# Tuning a minibinder against an MmcQ/YjbR family protein

The target, an MmcQ/YjbR family DNA-binding protein from Actinomycetota: MKPGEALDHALAKPGAWPDEPWEGDTVAKVDAKIFCFGGARTVGVKCGVTREEADEWLRAYPQDAAVMPYIGRNGWNTLTMGGAISDEEILEAIDTSYRLVVEKLPKSRRPAGWEG

The starting design, a 75-residue minibinder: SEEEIIRELREFMEKFYDEFPDEEDAGVFSYAMGIIARSRSLEEVIREVRRRLSPRNAALILRLIEFFERERRRQ

In silico complex, binder last:
């Protein structure tokens, strides 16, 4: 997957918008919440409601999935693209992260069409 | 020494690891820990934080650094 394609996928989600909370990195947000951290060869995404649930990725892809520093206790992983994780699985992980983040928003703040 | 101050700052900042339930704040904190790891002095940390973070996010980190400095003076 080329750089930027994962972020483009994220930004196509309903209500998604880009932000740069620090120099050099773009994140995808819905409402005021990040659901995808864009990297050159990585994405940071919420892979489960819990750390334990998200750890399944680490077992499946020990070379390409890792706990995100500091935010990882809330189920966030760094996924490396171009390795063992297929492009399809990366995009599905972004979709999962978007859903998990939106589900925590008050219903009045959830974008129209967020479910699909 | 500056090396000792940086080590103390890193240890101080790690006390707040679980204090940032907001995903953006946690990400900003993680980025700042990278700056601290690469810096040789507190002055360099402050300069890099101001330069690389948005004003809002820099303020978050700078308040923590300010609190660290106050705690060091009490000792």

The target site spans strand residues D19, K29, K33, I34, F37 and W76, and loop residues P21, W22, E23, D25, A32 and P69 through N74. Every structure and binding outcome here is computed, and none has been checked by experiment.

Each step mutates the parent, meaning the best design so far. The first parent is the starting design, which has no reliable predicted pose. From here on, residues belong to the binder unless marked as the target's.

Step 1. E24, in helix 2, has no contacts we can trust. Does E24D compromise binding relative to the parent? Prediction: Yes, it does. The shorter acid also leaves the binder without a reliable pose, so contacts cannot explain the loss.

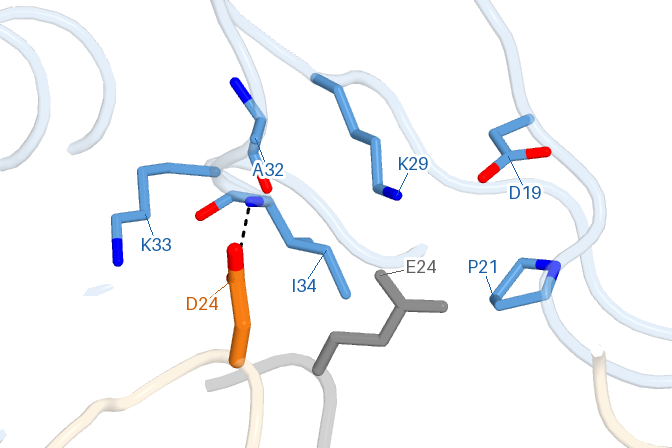
E24D near target D19, K29, K33 and I34, with the old side chain gray, the new one orange and target residues blue. These views use one predicted model apiece and draw its polar contacts as dashes; the text goes by what most predictions agree on, which may be fewer bonds.

Step 2. Binder P21 sits in a loop, with no known partner. What's the call on P21D: keep, cut or indifferent? Prediction: Keep; binding improves. The new parent has a credible pose, with D21 forming a salt bridge to target R73. That charge pair may help position the loop, as may the removal of proline's backbone constraint.

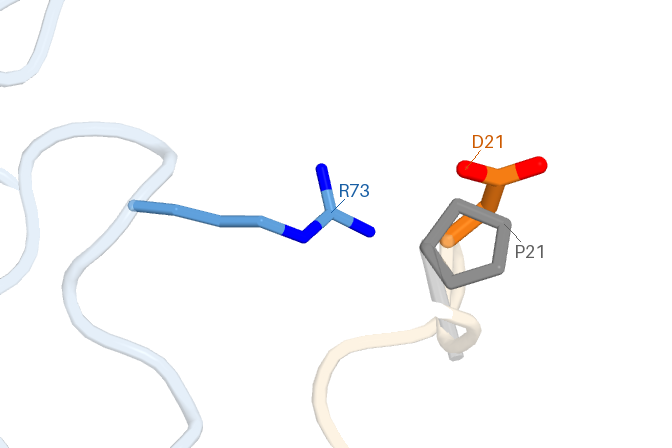
P21D beside target R73.

Step 3. E14 in helix 1 hydrogen-bonds to target Y70, and F29 in helix 2 rests against the same tyrosine. Would a variant with E14R and F29D outcompete the parent? Prediction: No, it would plausibly lose by a wide margin. No dependable pose remains. Replacing an aromatic contact with a charge could be costly, but neither mutation is tested alone.

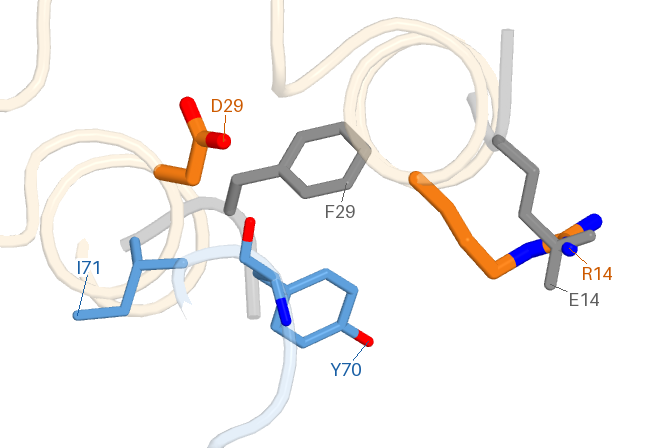
E14R and F29D with target Y70 and I71.

Step 4. Loop residue D18 hydrogen-bonds through its backbone to target R73. Is D18G positive, negative or null for affinity? Prediction: Positive, most likely, and it carries forward. G18 only grazes target Y70, but F20 now packs against that tyrosine and shares a backbone hydrogen bond with it. Removing the aspartate seems to let the loop settle differently.

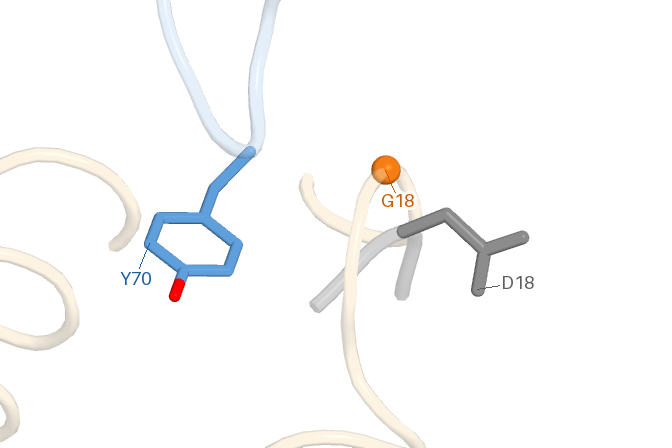
D18G near target Y70, with the old binder laid onto the new pose.

Step 5. E14 in helix 1 now has no lasting contact with the target. Is it fair to say that E14D outperforms the parent? Prediction: No, it underperforms. D14 just brushes target Y70, which does little to explain the decline. Aspartate's weaker preference for helices may contribute.

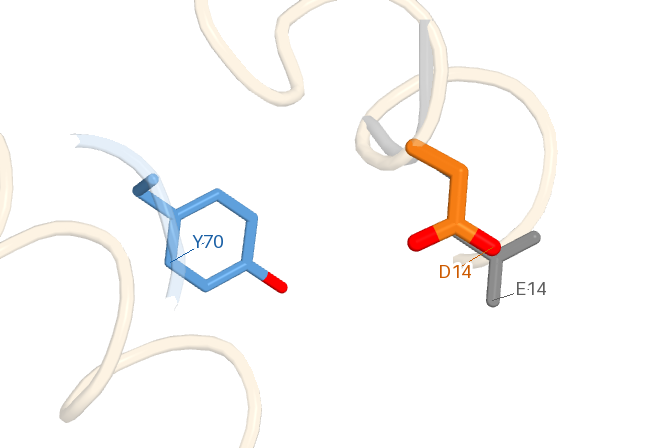
E14D beside target Y70.

Step 6. N57 in helix 4 hydrogen-bonds to the backbone of target P21. Does N57P compromise binding? Prediction: No, it matches the parent, which stays. Proline cannot donate that bond and packs against target P21 instead. Meanwhile S54 gains packing there, plus hydrogen bonds to the backbones of target E20 and P21, which may offset the loss.

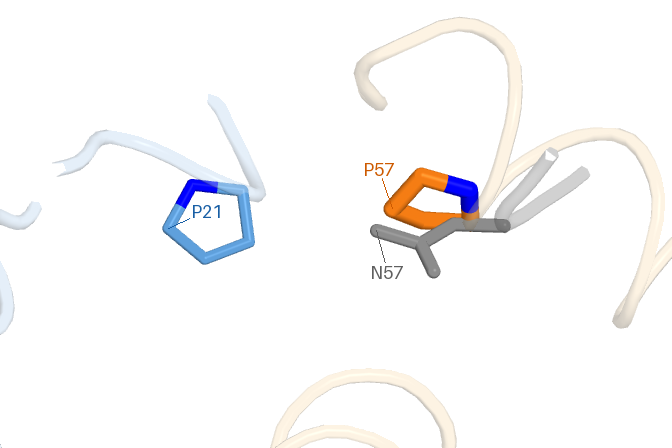
N57P beside target P21.

Step 7. G18 lightly touches target Y70 from its loop. Keep, cut or indifferent on G18P? Prediction: Indifferent; binding is flat, and glycine stays. P18 packs against target Y70 to no evident benefit. Since rigid proline ties with glycine, flexibility probably does not explain the gain in step 4.

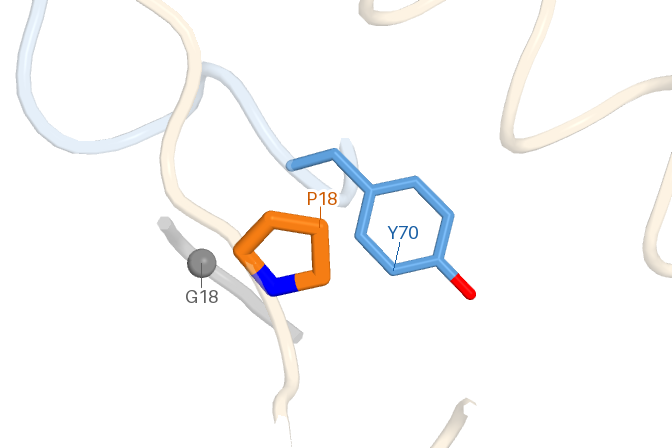
G18P near target Y70, with the old binder laid onto the new pose.

Step 8. Loop residue F20 lies against target Y70, and their backbones share a hydrogen bond. Would F20I outcompete the parent? Prediction: No, it would plausibly lose. The I20 backbone bonds to target R73 instead, while binder E23 and A26 lose their packing with target F37 and Y70, respectively. The branched side chain may unsettle the loop and the adjoining helix.

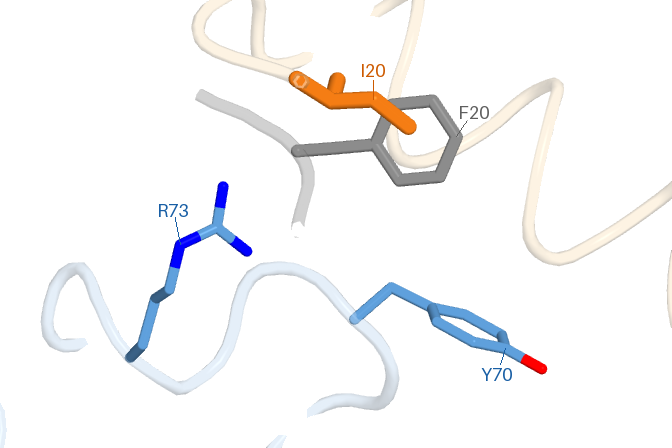
F20I with target Y70 and R73.

Step 9. L53, in the loop after helix 3, leans on target W22. Does L53I rate as positive, negative or null? Prediction: Positive, most likely, making it the new parent. I53 only skims target P21 and W22, but S54 gains hydrogen bonds to the backbone of target P21 as N57 loses its own. The benefit may come from repositioning that neighboring serine.

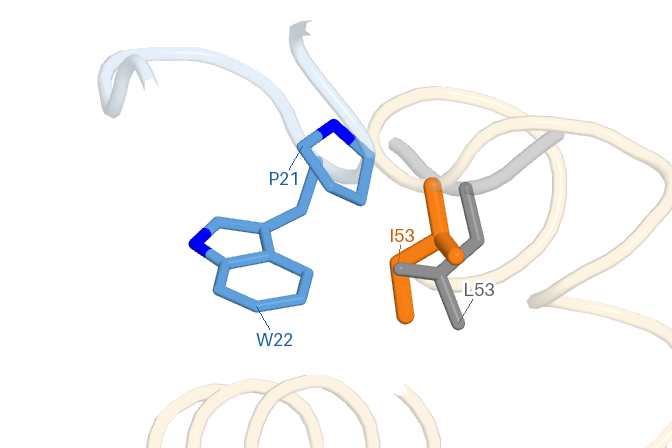
L53I with target P21 and W22.

Step 10. Y31 in helix 2 packs against target W22 and hydrogen-bonds to the backbone of target E23. Does Y31H outperform the parent? Prediction: No, it falls far short. H31 still meets the tryptophan, but the hydrogen bond is gone, probably because histidine lacks the reach of tyrosine's hydroxyl.

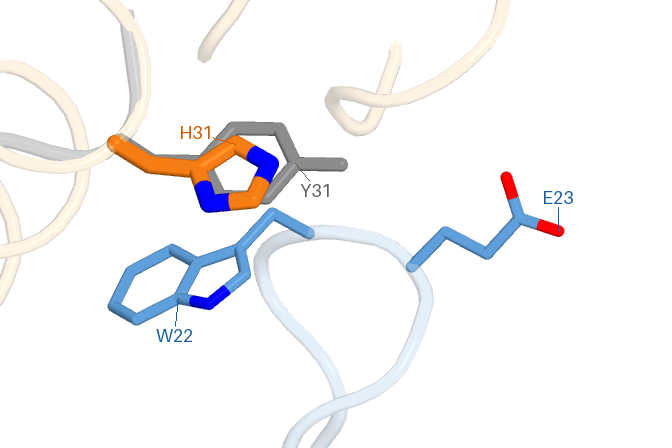
Y31H with target W22 and E23.

Step 11. The parent retains Y31, touching target W22 and the backbone of target E23. Does Y31I compromise binding? Prediction: Yes, severely. Again the packing survives and the hydrogen bond disappears. A salt bridge to target E23 also passes from R52 to R51. Both replacements suggest that contact with the tryptophan is not enough here.

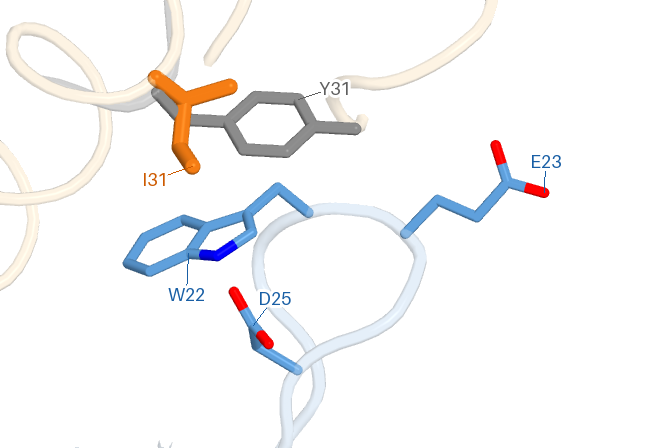
Y31I with target W22, E23 and D25.

Step 12. F20 engages target Y70 through both packing and a backbone hydrogen bond. What's the call on F20H? Prediction: Indifferent; binding is flat, so phenylalanine stays. H20 gives up the packing but preserves the bond. Set beside F20I, this suggests that the backbone pairing matters more, and that either flat ring accommodates it.

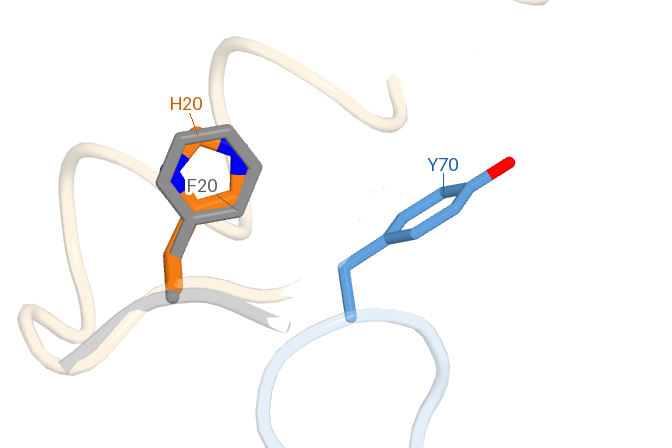
F20H beside target Y70.

Step 13. Loop residue I53 makes glancing contact with target P21 and W22. Would I53M outcompete the parent? Prediction: No, it would plausibly lose. M53 touches them just as lightly, but S54 loses its bonds to target P21 and N57 regains its own. Undoing the exchange from step 9 may account for the drop.

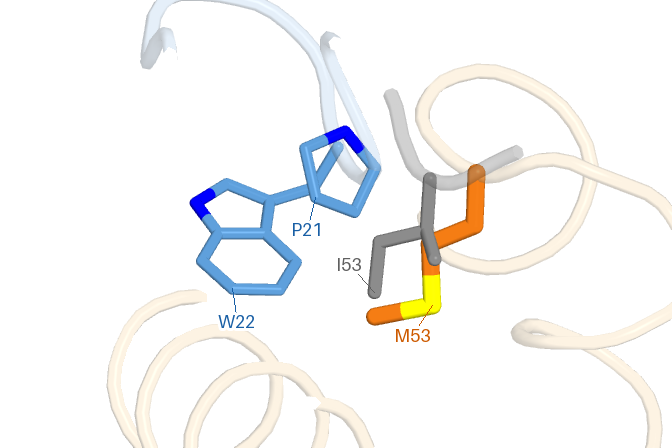
I53M with target P21 and W22.

Step 14. G27 in helix 2 sits just within reach of target W22 and F37. Is G27I positive, negative or null for affinity? Prediction: Strongly negative, most likely. I27 packs against target W22, F37 and I71, but the pose shifts. E19 loses its packing with target Y70 and its bonds to the backbones of target I71 and G72. The added bulk seems to pry the binder out of place.

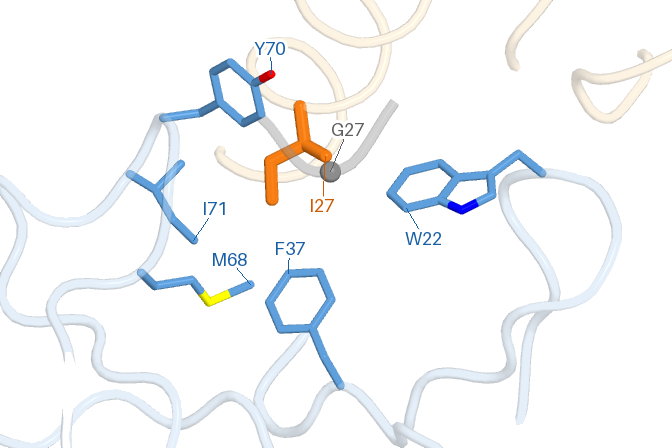
G27I among target W22, F37, M68, Y70 and I71.

Step 15. V28 in helix 2 rests on target W22. Is it fair to say that V28A outperforms the parent? Prediction: Yes, and it becomes the new parent. A28 keeps that packing, so the contacts offer no clear reason. Alanine may fit more easily, and it favors helices more than valine does.

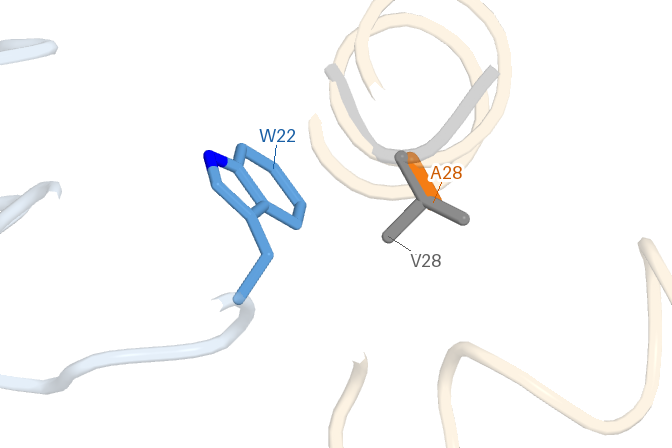
V28A beside target W22.

Step 16. Binder E23 in helix 2 forms a salt bridge with target K33 and packs against target F37, I71 and W76, while I53 grazes target P21 and W22. Do E23A and I53L together compromise binding? Prediction: No, they improve it, and both carry forward. A23 packs against target F37 and W76, and L53 keeps the same light contacts. The F20 backbone and D21 gain hydrogen bonds to target N74, and N57 bonds to target P21 again. An uncharged methyl may suit the aromatic patch better than glutamate, though the two mutations cannot be credited separately.

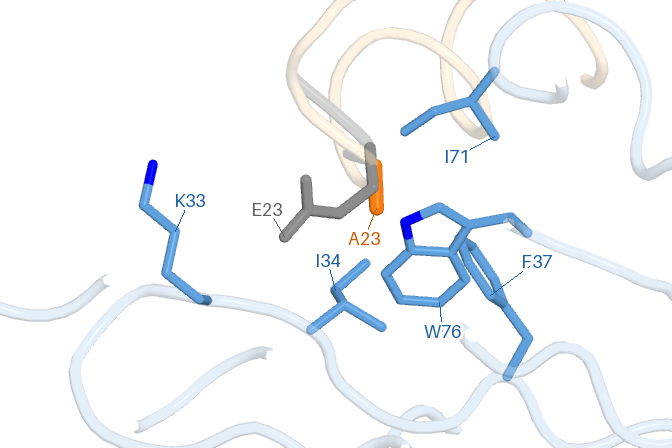
E23A among target K33, I34, F37, I71 and W76.

Step 17. The restored L53 only brushes target P21 and W22. Keep, cut or indifferent on L53M? Prediction: Indifferent; binding is flat, and leucine stays. M53 packs against target W22 without a payoff. Across the variants at this position, closer contact with the tryptophan does not appear to drive the outcome.

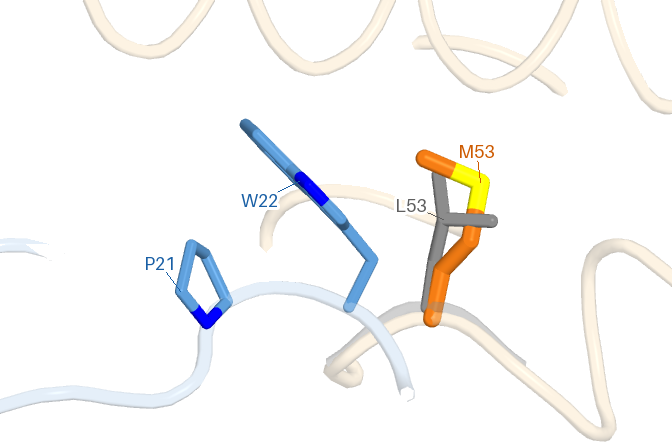
L53M with target P21 and W22.

The best design comes from step 16: SEEEIIRELREFMEKFYGEFDDAEDAGAFSYAMGIIARSRSLEEVIREVRRRLSPRNAALILRLIEFFERERRRQ

It carries D18G, P21D, E23A and V28A, with position 53 back at leucine. Its interface is confidently modelled, and it is predicted to bind far better than the start.

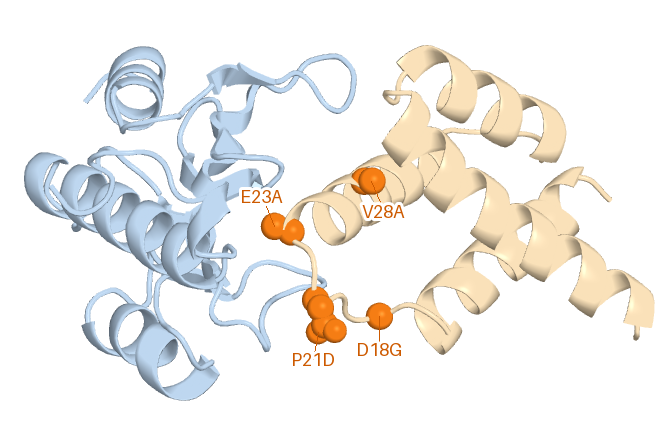
The final complex, with the target pale blue, the binder pale orange and side chains that differ from the start as orange spheres.

So what does this target want? The predictions favor a binder loop fitted against target Y70 through N74. There, E19 bonds to the target backbone and pairs with target R73, D21 bonds to target N74, and phenylalanine or histidine at 20 preserves the backbone bond to target Y70. Glycine or proline suits position 18. Nearby, the acids D22 and E24 meet target K33 and K29, respectively.

Along helix 2, the predictions favor small residues facing target W22, F37 and W76: alanine at 23 and 28, and glycine at 27. A26, F29 and S30 cover target Y70, while position 31 needs tyrosine's ring and hydroxyl to reach both target W22 and the backbone of target E23. R52, S54 and N57 add polar contacts along target P21 to E23.

The changes to avoid most, by these predictions, are adding bulk at 27, replacing Y31, and combining E14R with F29D. Isoleucine at 20 and shorter acids at 14 or 24 also fare worse where tried. Extra packing is not expected to help when it costs hydrogen bonds to the target's backbone.